How does an antibody grip a surface that offers it a small hydrophobic patch surrounded by serines, threonines, amides and glutamates? Water already serves those polar groups well, so any that get buried need new partners. That is the problem posed by our target, a PKD domain-containing protein from an uncultured Methanospirillum species.

Here is the target: MIITGIIPSPTPTPVPGEITAAFSADRRSGSAPIQVSFVDQSTGNPTSWVWNLGDGNTSTTRNVTHLYTTQGTYSVGLIVQNSASSGSIEKNGYITVT

And here is our starting antibody Fv: VH: QVQLQQSGAELVRAGSSVKMSCKASGYTFTNHEINWVKQRPGQGLEWIGYIIPKWGYTSYNEKFKGKTTLTVDRSSSTAYMQLRSLTSEDAAVYFCARGKRRSTNSDDDDSQSWGQGTTLTVSS VL: DIQMTQTTSSLSASLGDRVTISCRASQDIDGDLNWYQQKPDGTVKLLIYYASYLESGVPSRFSGSGSGTDYSLTISNLEHEDIATYFCQQHDGNIYTFGGGTKLEIK

Computed backbone of the complex, before any changes:
């Protein structure tokens, strides 16, 4: 069945591009305590952010500044979404605190 | 094929707690969030919250903070919702629903999927 | 939380009609909105995502439009199987609230 005659669709709202999660940090190592600023670099028009900072803390802000107080290595992850799709990235051992 | 199989109907006393389950199959469980939705008889859909199974991160509708706890067991691909301090207002059908696919190059089906619902009855 | 309002709670129409169901958000949600159909037997399915994109397997007589705070679902050439309740849901941020629903009946 189905496609009978052509009625132009309404002009859609521009589609966000496919989401690609990305981020950077202002530093990746230092002596405890160390403050690290993470900046979202994701593309595809995300509308939500969930950070896993690797030390048991999370954040839902687009960019996050976090204080690491304990020596260790920390994996940092970011999940971003909109209603169409989501993207994720995890950088293993990204932060080293001495 | 994606399936979300919810646990059976519950009859529970007011004041007590209940924990219901949503077992996922046919996809990679950690690639999709699980949403929970409430529907009282004759009423609309009410979003409770979601959980990201990979990290256990939860987001709740403010109305349900303190009432609900969402958890997962990754080894059994099962999501759980616990409701506490039950009242007659909690009597409803509860759905679990998978979010759309992650945008990475996943082989998972990208459609949303809903469980069949779990009916909760609360007795005085 | 963002509030979603569907001011029309029920709507009657005839087979073959074009119907439009409206949804308004309490703040700009940048098109991050889904439409769902709940059949009388209780089953729910996604129709439209990101305001205007048709989910796979959904008939092309369904369409979505809108931006900012104002959104619409249109059903062309209404069929008996379209008897259902229709819900909008915003997906902006990490809180995903539903509208109150619009029940569609055939007169």
């Amino acid at each position: 069945m189905i496609i009978t005659g052509i009625i132009p669709s309404p002009t859609p709202t521009p589609v966000p591009g496919e989401i690609t999660a990305a981020f950077s940090a202002d530093r990746r190592s230092g002596s405890a305590p160390i403050q690290v600023s993470f900046v979202d670099q994701s593309t595809g028009n995300p509308t939500s952010w969930v950070w896993n900072l690797g030390d048991g803390n999370t954040s839902t802000t687009r960019n996050v500044t976090h204080l690491y107080t304990t020596q260790g290595t920390y994996s940092v992850g970011l999940i971003v979404q909109n209603s169409a799709s989501s993207g994720s990235i995890e950088k293993n051992g990204y932060i080293t605190v001495t | 094929q994606v399936q979300l199989q919810q646990s059976g109907a519950e009859l529970v006393r007011a004041g007590s707690s209940v924990k219901m389950s949503c077992k996922a199959s046919g996809y990679t469980f950690t690639n999709h969030e699980i949403n929970w939705v409430k529907q009282r008889p004759g009423q609309g859909l009410e979003w409770i919250g979601y959980i990201i199974p990979k990290w256990g991160y939860t987001s709740y509708n403010e109305k349900f903070k303190g009432k609900t706890t969402l958890t997962v067991d990754r080894s059994s691909s099962t999501a759980y919702m616990q409701l506490r301090s039950l009242t007659s207002e909690d009597a409803a059908v509860y759905f679990c629903a998978r979010g759309k696919r992650r945008s990475t190059n996943s082989d998972d089906d990208d459609s949303q999927s809903w469980g069949q619902g779990t009916t909760l009855t609360v007795s005085s | 939380d963002i509030q979603m309002t569907q001011t029309t709670s029920s709507l009657s129409a005839s087979l073959g009609d074009r119907v439009t169901i409206s949804c308004r958000a309490s703040q700009d949600i940048d098109g991050d909105l889904n439409w769902y159909q709940q059949k009388p037997d209780g089953t729910v399915k996604l129709l439209i995502y990101y305001a205007s994109y048709l989910e796979s397997g959904v008939p092309s007589r369904f369409s979505g439009s809108g931006s900012g705070t104002d959104y619409s679902l249109t059903i062309s050439n209404l069929e008996h199987e379209d008897i259902a309740t229709y819900f909008c849901q915003q997906h902006d941020g990490n809180i995903y609230t539903f509208g109150g629903g619009t029940k569609l009946e055939i007169k």

All the structures and binding outcomes here are computed, and none has been checked by experiment. Numbering is sequential along each chain. Binder residues carry VH or VL, and the others belong to the target. Each variant is built on the running best, initially the starting design.

We begin with VL D30→Y and VL Y50→E. The aspartate has no steady partner, while the tyrosine rests against P16 and makes a backbone hydrogen bond with S83. With these swaps in place, predicted binding falls sharply. No reliable pose emerges, so we cannot apportion blame, and we keep the starting design.

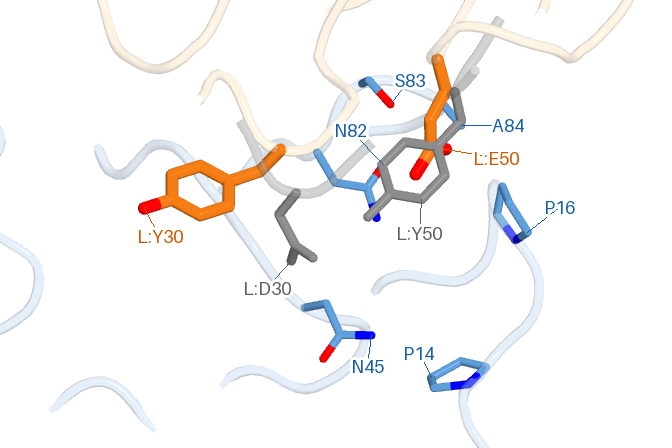
VL Y50→E and VL D30→Y near target P16, N45 and S83, with old side chains gray, new ones orange and target residues blue. These views use one predicted model apiece and draw its polar contacts as dashes; some don't hold up in repeat predictions, and the text doesn't count them.

Next come VH T104→Q, VL Y53→P and VL N94→S. The threonine has no lasting contact, the tyrosine leans on V15, and the asparagine grazes S48 and T60. In this binder, the trio greatly reduces predicted binding. The complex becomes uncertain. Proline may distort CDR-L2, but that swap is not tested alone.

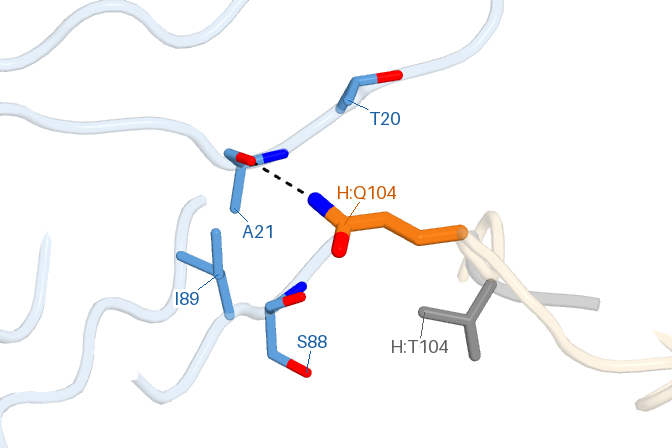
VH T104→Q beside target T20, A21, S88 and I89.

Now take VH S103→R, VL D32→Y and VL H91→R. The serine skims E18 and S86. The aspartate hydrogen-bonds to T47 and S83, and both it and the histidine sit against N82 and S83. If these swaps are applied, binding is expected to go far down. The variant cannot be placed with confidence; perhaps the larger VL side chains crowd the turn around S83.

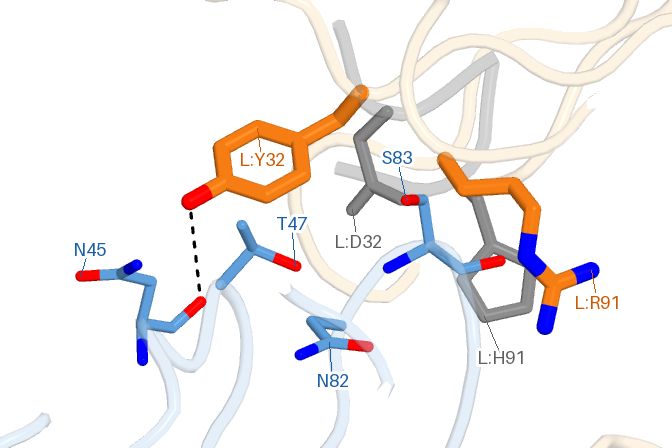
VL D32→Y and VL H91→R around target T47, N82 and S83.

What about VH K54→R, in CDR-H2? The lysine forms a salt bridge with E90. This variant's predicted binding underperforms the running best, and its pose is unsettled. Arginine keeps the charge, so the shape of lysine's compact tip may matter too.

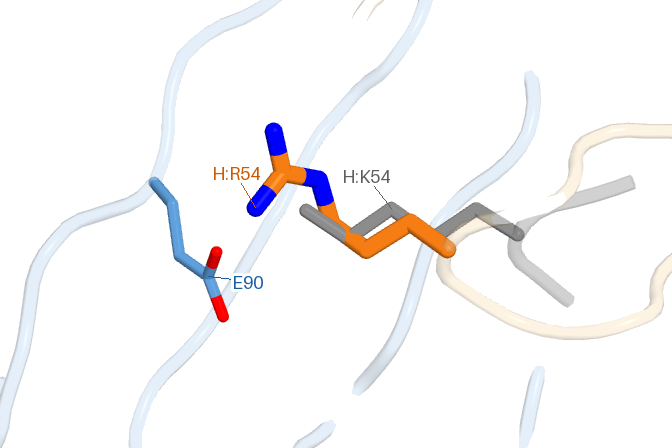
VH K54→R next to target E90.

Over in CDR-L3, we have VL Y96→R, replacing a tyrosine that hydrogen-bonds to Q81. With arginine in place, predicted binding rises, and we carry it forward. The arginine also bonds to Q81. It may be a better donor to that amide's oxygen, though the contacts alone don't explain the gain.

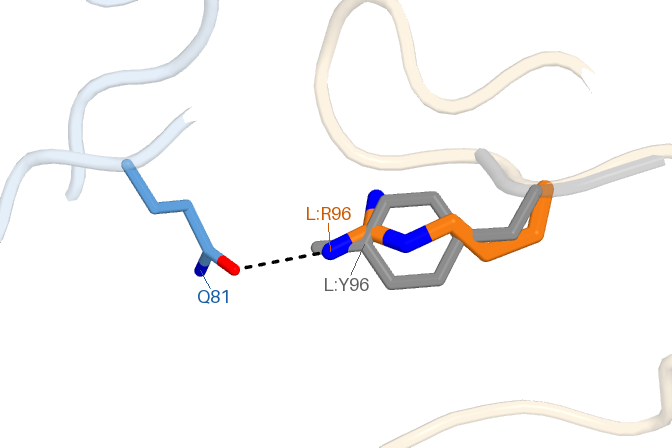
VL Y96→R next to target Q81.

Now pair VH K54→E with VH R101→S. The lysine bridges to E90, and the arginine, in CDR-H3, hydrogen-bonds to S88. In this binder, the pair severely reduces computed binding. There is no dependable pose. An acid facing E90 would plausibly be repelled, though losing the arginine may contribute.

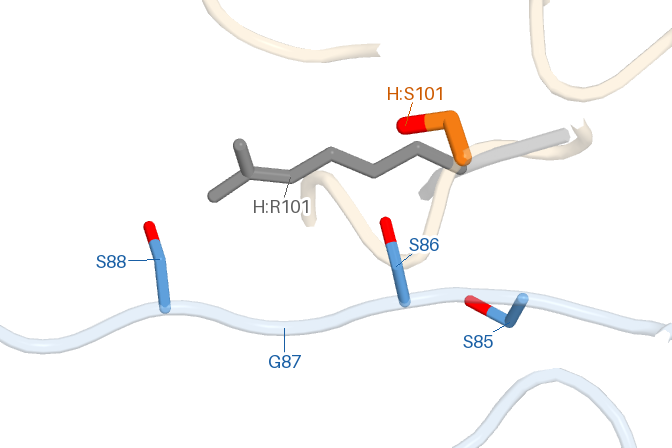
VH R101→S, laid onto the earlier design's pose, along target S85 to S88.

Consider VH R101→Q with VL Y53→G. The arginine bonds to S88, and the tyrosine now lies against P16. If we apply both, binding is predicted to go up, making this the running best. The glutamine hydrogen-bonds to Q81 and nestles against S86, while the glycine just brushes V15. Nearby, VH R102 gains a salt bridge with E18 and a backbone hydrogen bond with S86, and VL Y49 meets V15, although VL H91 loses its bond to the S83 backbone. CDR-H3 may be better seated, but neither swap can claim sole credit.

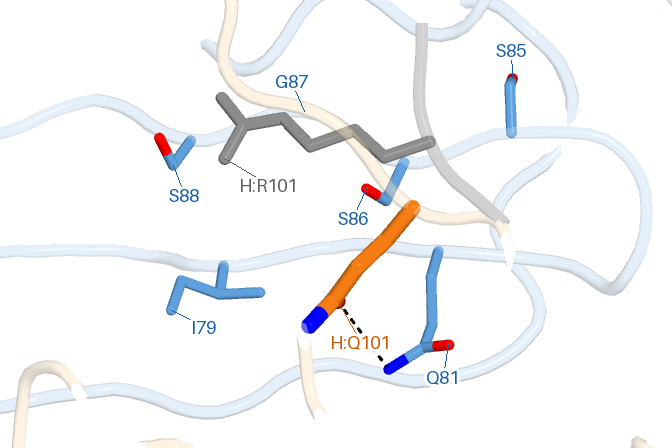
VH R101→Q among target I79, Q81, S86 and S88.

Staying in CDR-H3, we try VH R102→Y and VH T104→H. The arginine holds E18 and S86, as we just saw, and the threonine hardly reaches A21, G87 and S88. This variant outperforms the running best in predicted binding, and replaces it. The tyrosine covers I79 and S86 and pairs backbone to backbone with S88. The histidine takes over at E18, lying against it and hydrogen-bonding to both it and the S86 backbone. Among other shifts, VH K100 moves from A84 to S85. Together, the swaps probably let the loop bury hydrophobic surface and engage the strand while still giving E18 a partner.

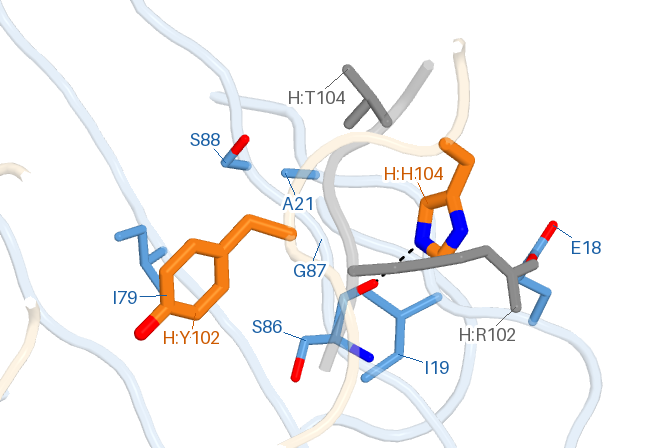
VH R102→Y and VH T104→H with target E18, I79, S86 and S88.

Next are VH Q101→R, VH Y102→R and VL R96→I. The glutamine now only skirts S86 and G87, the tyrosine engages I79, S86 and S88, and the arginine bonds to Q81. With all three in place, predicted binding falls steeply. No trustworthy structure results. Isoleucine's side chain cannot hydrogen-bond and arginine is a poor match for I79, so there may be several causes.

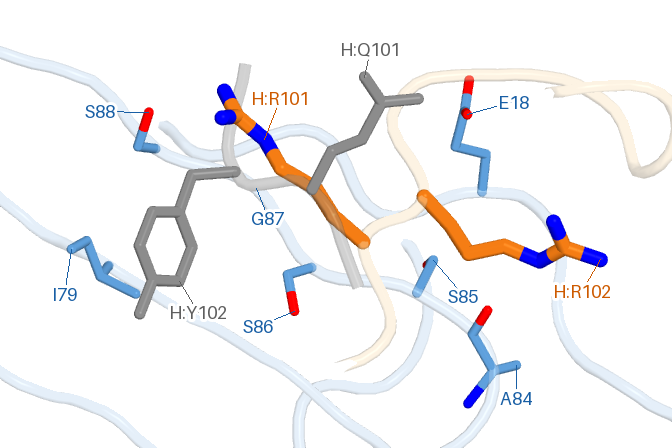
VH Y102→R and VH Q101→R, laid onto the earlier design's pose, near target E18, I79 and S86.

Now VH K100→L and VL D32→N. The lysine rests on S85, and the aspartate touches N82 and hydrogen-bonds to T47 and S83. In this binder, these swaps reduce modelled binding. Leucine contacts A84 and S85, while asparagine keeps S83 but lets go of T47 and N82. VL G93 gains a backbone bond with T47, but VH H104 loses E18 and VL H91 loses N82. Those losses may outweigh the added packing.

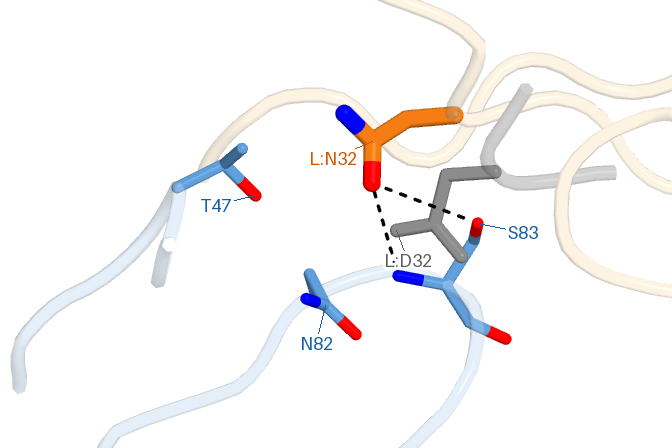
VL D32→N beside target T47, N82 and S83.

Suppose we restore two original residues, with VH Q101→R and VH H104→T. The glutamine lightly touches S86 and G87, and the histidine bonds to E18 and the S86 backbone. If both swaps are applied, binding is expected to go down. The arginine merely grazes S86, and the threonine E18. The histidine's missing hydrogen bonds are a likely cause, though not an isolated one.

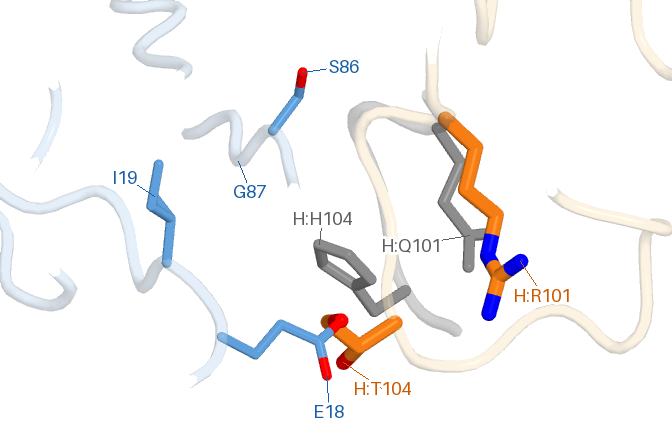
VH H104→T and VH Q101→R near target E18, S86 and G87.

Turn to VL D32→E, VL Y50→K and VL D92→S. The first aspartate engages T47, N82 and S83, and the second brushes T47. The tyrosine spreads across T13, V15, P16, N82 and A84, with a backbone bond to S83. The variant's predicted binding outperforms the running best, so all three swaps stay. Glutamate fits against T47, N82 and S83, still hydrogen-bonding to S83. Lysine touches only A84, and serine remains marginal at T47. VL Y49 releases V15, and VL S52 and VL G66 lose their bonds to T13. With so much contact lost, the gain has no clear structural explanation.

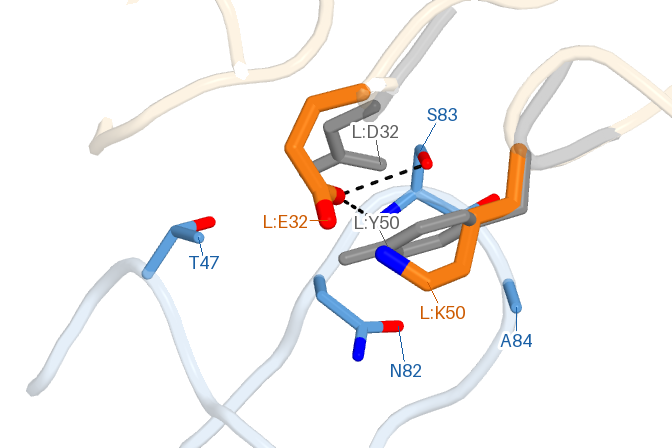
VL Y50→K and VL D32→E near target T47, N82, S83 and A84, with the old binder laid onto the new pose.

Here is a single swap, VH Y102→A, at the tyrosine that covers I79 and S86 and pairs with S88. With alanine in place, predicted binding falls a long way. Alanine scarcely reaches S86, and the backbone pairing disappears. VH H104 also loses its bond to S86, and VH K100 leaves S85. New contacts elsewhere don't compensate, which suggests that the ring both covers I79 and holds the loop in position.

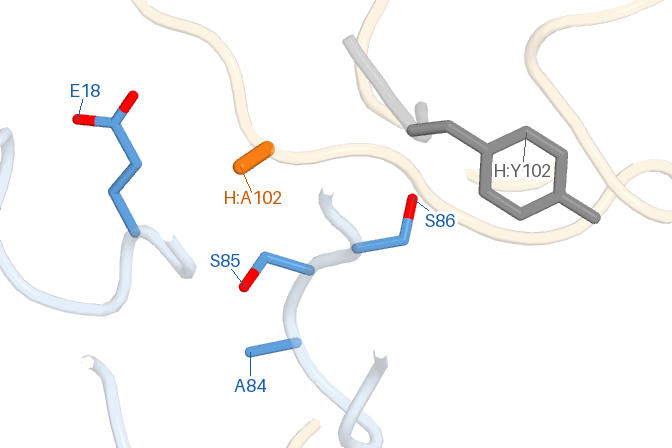
VH Y102→A near target E18, S85 and S86, with the old binder laid onto the new pose.

We return to E90's salt-bridge partner with VH K54→H. In this binder, the swap strongly reduces predicted binding. Histidine hydrogen-bonds to E90, but it is shorter and mostly neutral. Taken with the arginine variant, this implies that the position needs both lysine's charge and its geometry.

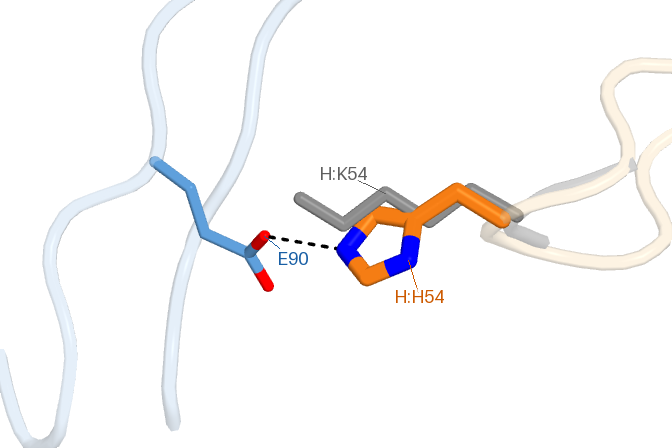
VH K54→H next to target E90.

Then there is VL L33→V, at a CDR-L1 leucine in faint contact with S83. If it is applied, binding is predicted to stay about flat, so we keep leucine. Valine is equally peripheral, which probably explains the result, even though VL E32 picks up a hydrogen bond to T47.

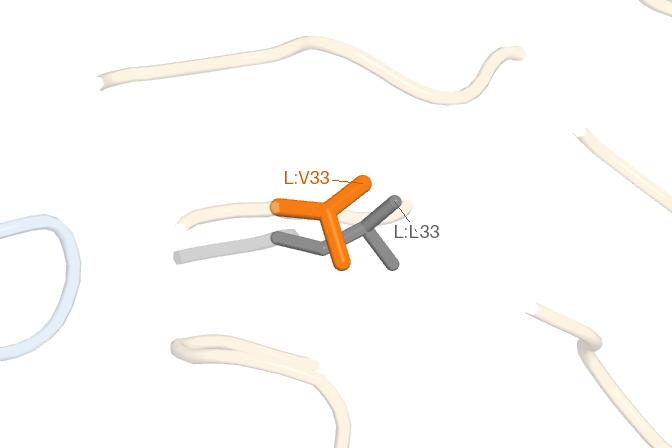
VL L33→V, with no target residue close enough to be drawn.

What of VH S103→L, where the serine grazes S88? This variant's predicted binding roughly parallels the running best, and we keep serine. Leucine makes the same glancing contact, so its extra hydrophobic surface apparently finds little to cover.

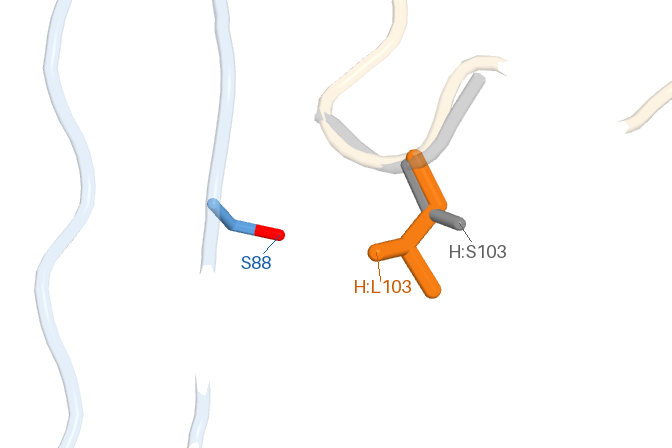
VH S103→L near target S88.

Now combine VH W55→F and VH N105→S. The tryptophan lies across V50, N52, G77, L78 and I79, while the asparagine has no steady partner. With these swaps in place, predicted binding falls sharply. Phenylalanine reaches the same residues plus W51, VH H104 gains a bond to the I19 backbone, and VH K100 loses S85. Those changes don't explain so large a drop. The smaller ring may cover the patch less fully, or the serine may alter CDR-H3.

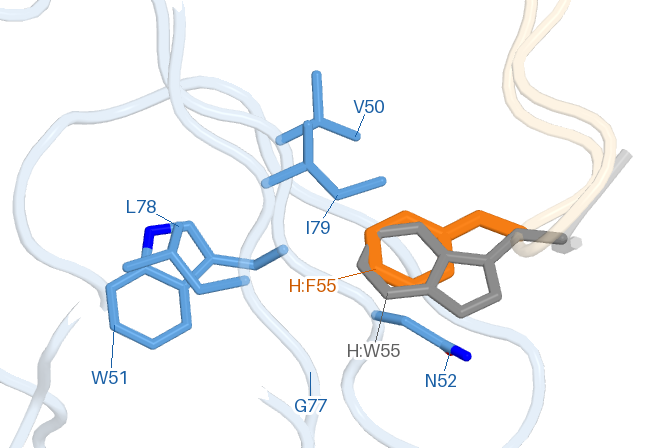
VH W55→F over target V50, W51, N52, G77, L78 and I79.

So the overall best carries VH R101→Q, VH R102→Y and VH T104→H, together with VL D32→E, VL Y50→K, VL Y53→G, VL D92→S and VL Y96→R. It is predicted to bind far better than the starting design, and its interface is modelled with confidence.

Here is its sequence: VH: QVQLQQSGAELVRAGSSVKMSCKASGYTFTNHEINWVKQRPGQGLEWIGYIIPKWGYTSYNEKFKGKTTLTVDRSSSTAYMQLRSLTSEDAAVYFCARGKQYSHNSDDDDSQSWGQGTTLTVSS VL: DIQMTQTTSSLSASLGDRVTISCRASQDIDGELNWYQQKPDGTVKLLIYKASGLESGVPSRFSGSGSGTDYSLTISNLEHEDIATYFCQQHSGNIRTFGGGTKLEIK

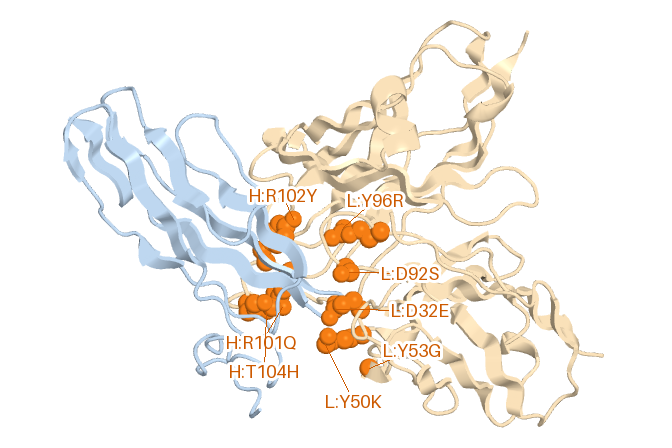
The whole final complex, with the target pale blue, the binder pale orange, and side chains that differ from the start as orange spheres.

What, then, does this target want? The predictions favor broad cover for the hydrophobic patch around V50 and I79, supplied by VH I52 and the aromatic rings of VH W55, VH Y57 and VH Y102. The evidence is most direct for VH Y102, whose backbone also pairs with S88.

Around that patch, they favor well-fitted polar partners: lysine at VH 54 for E90, and arginine at VL 96 for Q81, which VH E33 also hydrogen-bonds. Histidine at VH 104 serves E18 and S86, and an acid at VL 32 serves S83, though both are tested only alongside other swaps.

The predictions argue against replacing that lysine, even with arginine, or stripping the ring from VH 102. Less directly, they warn against shrinking VH W55 or crowding the S83 turn. And at the fringes, VL 33 and VH 103, the hydrophobic swaps we have seen bring no clear predicted benefit.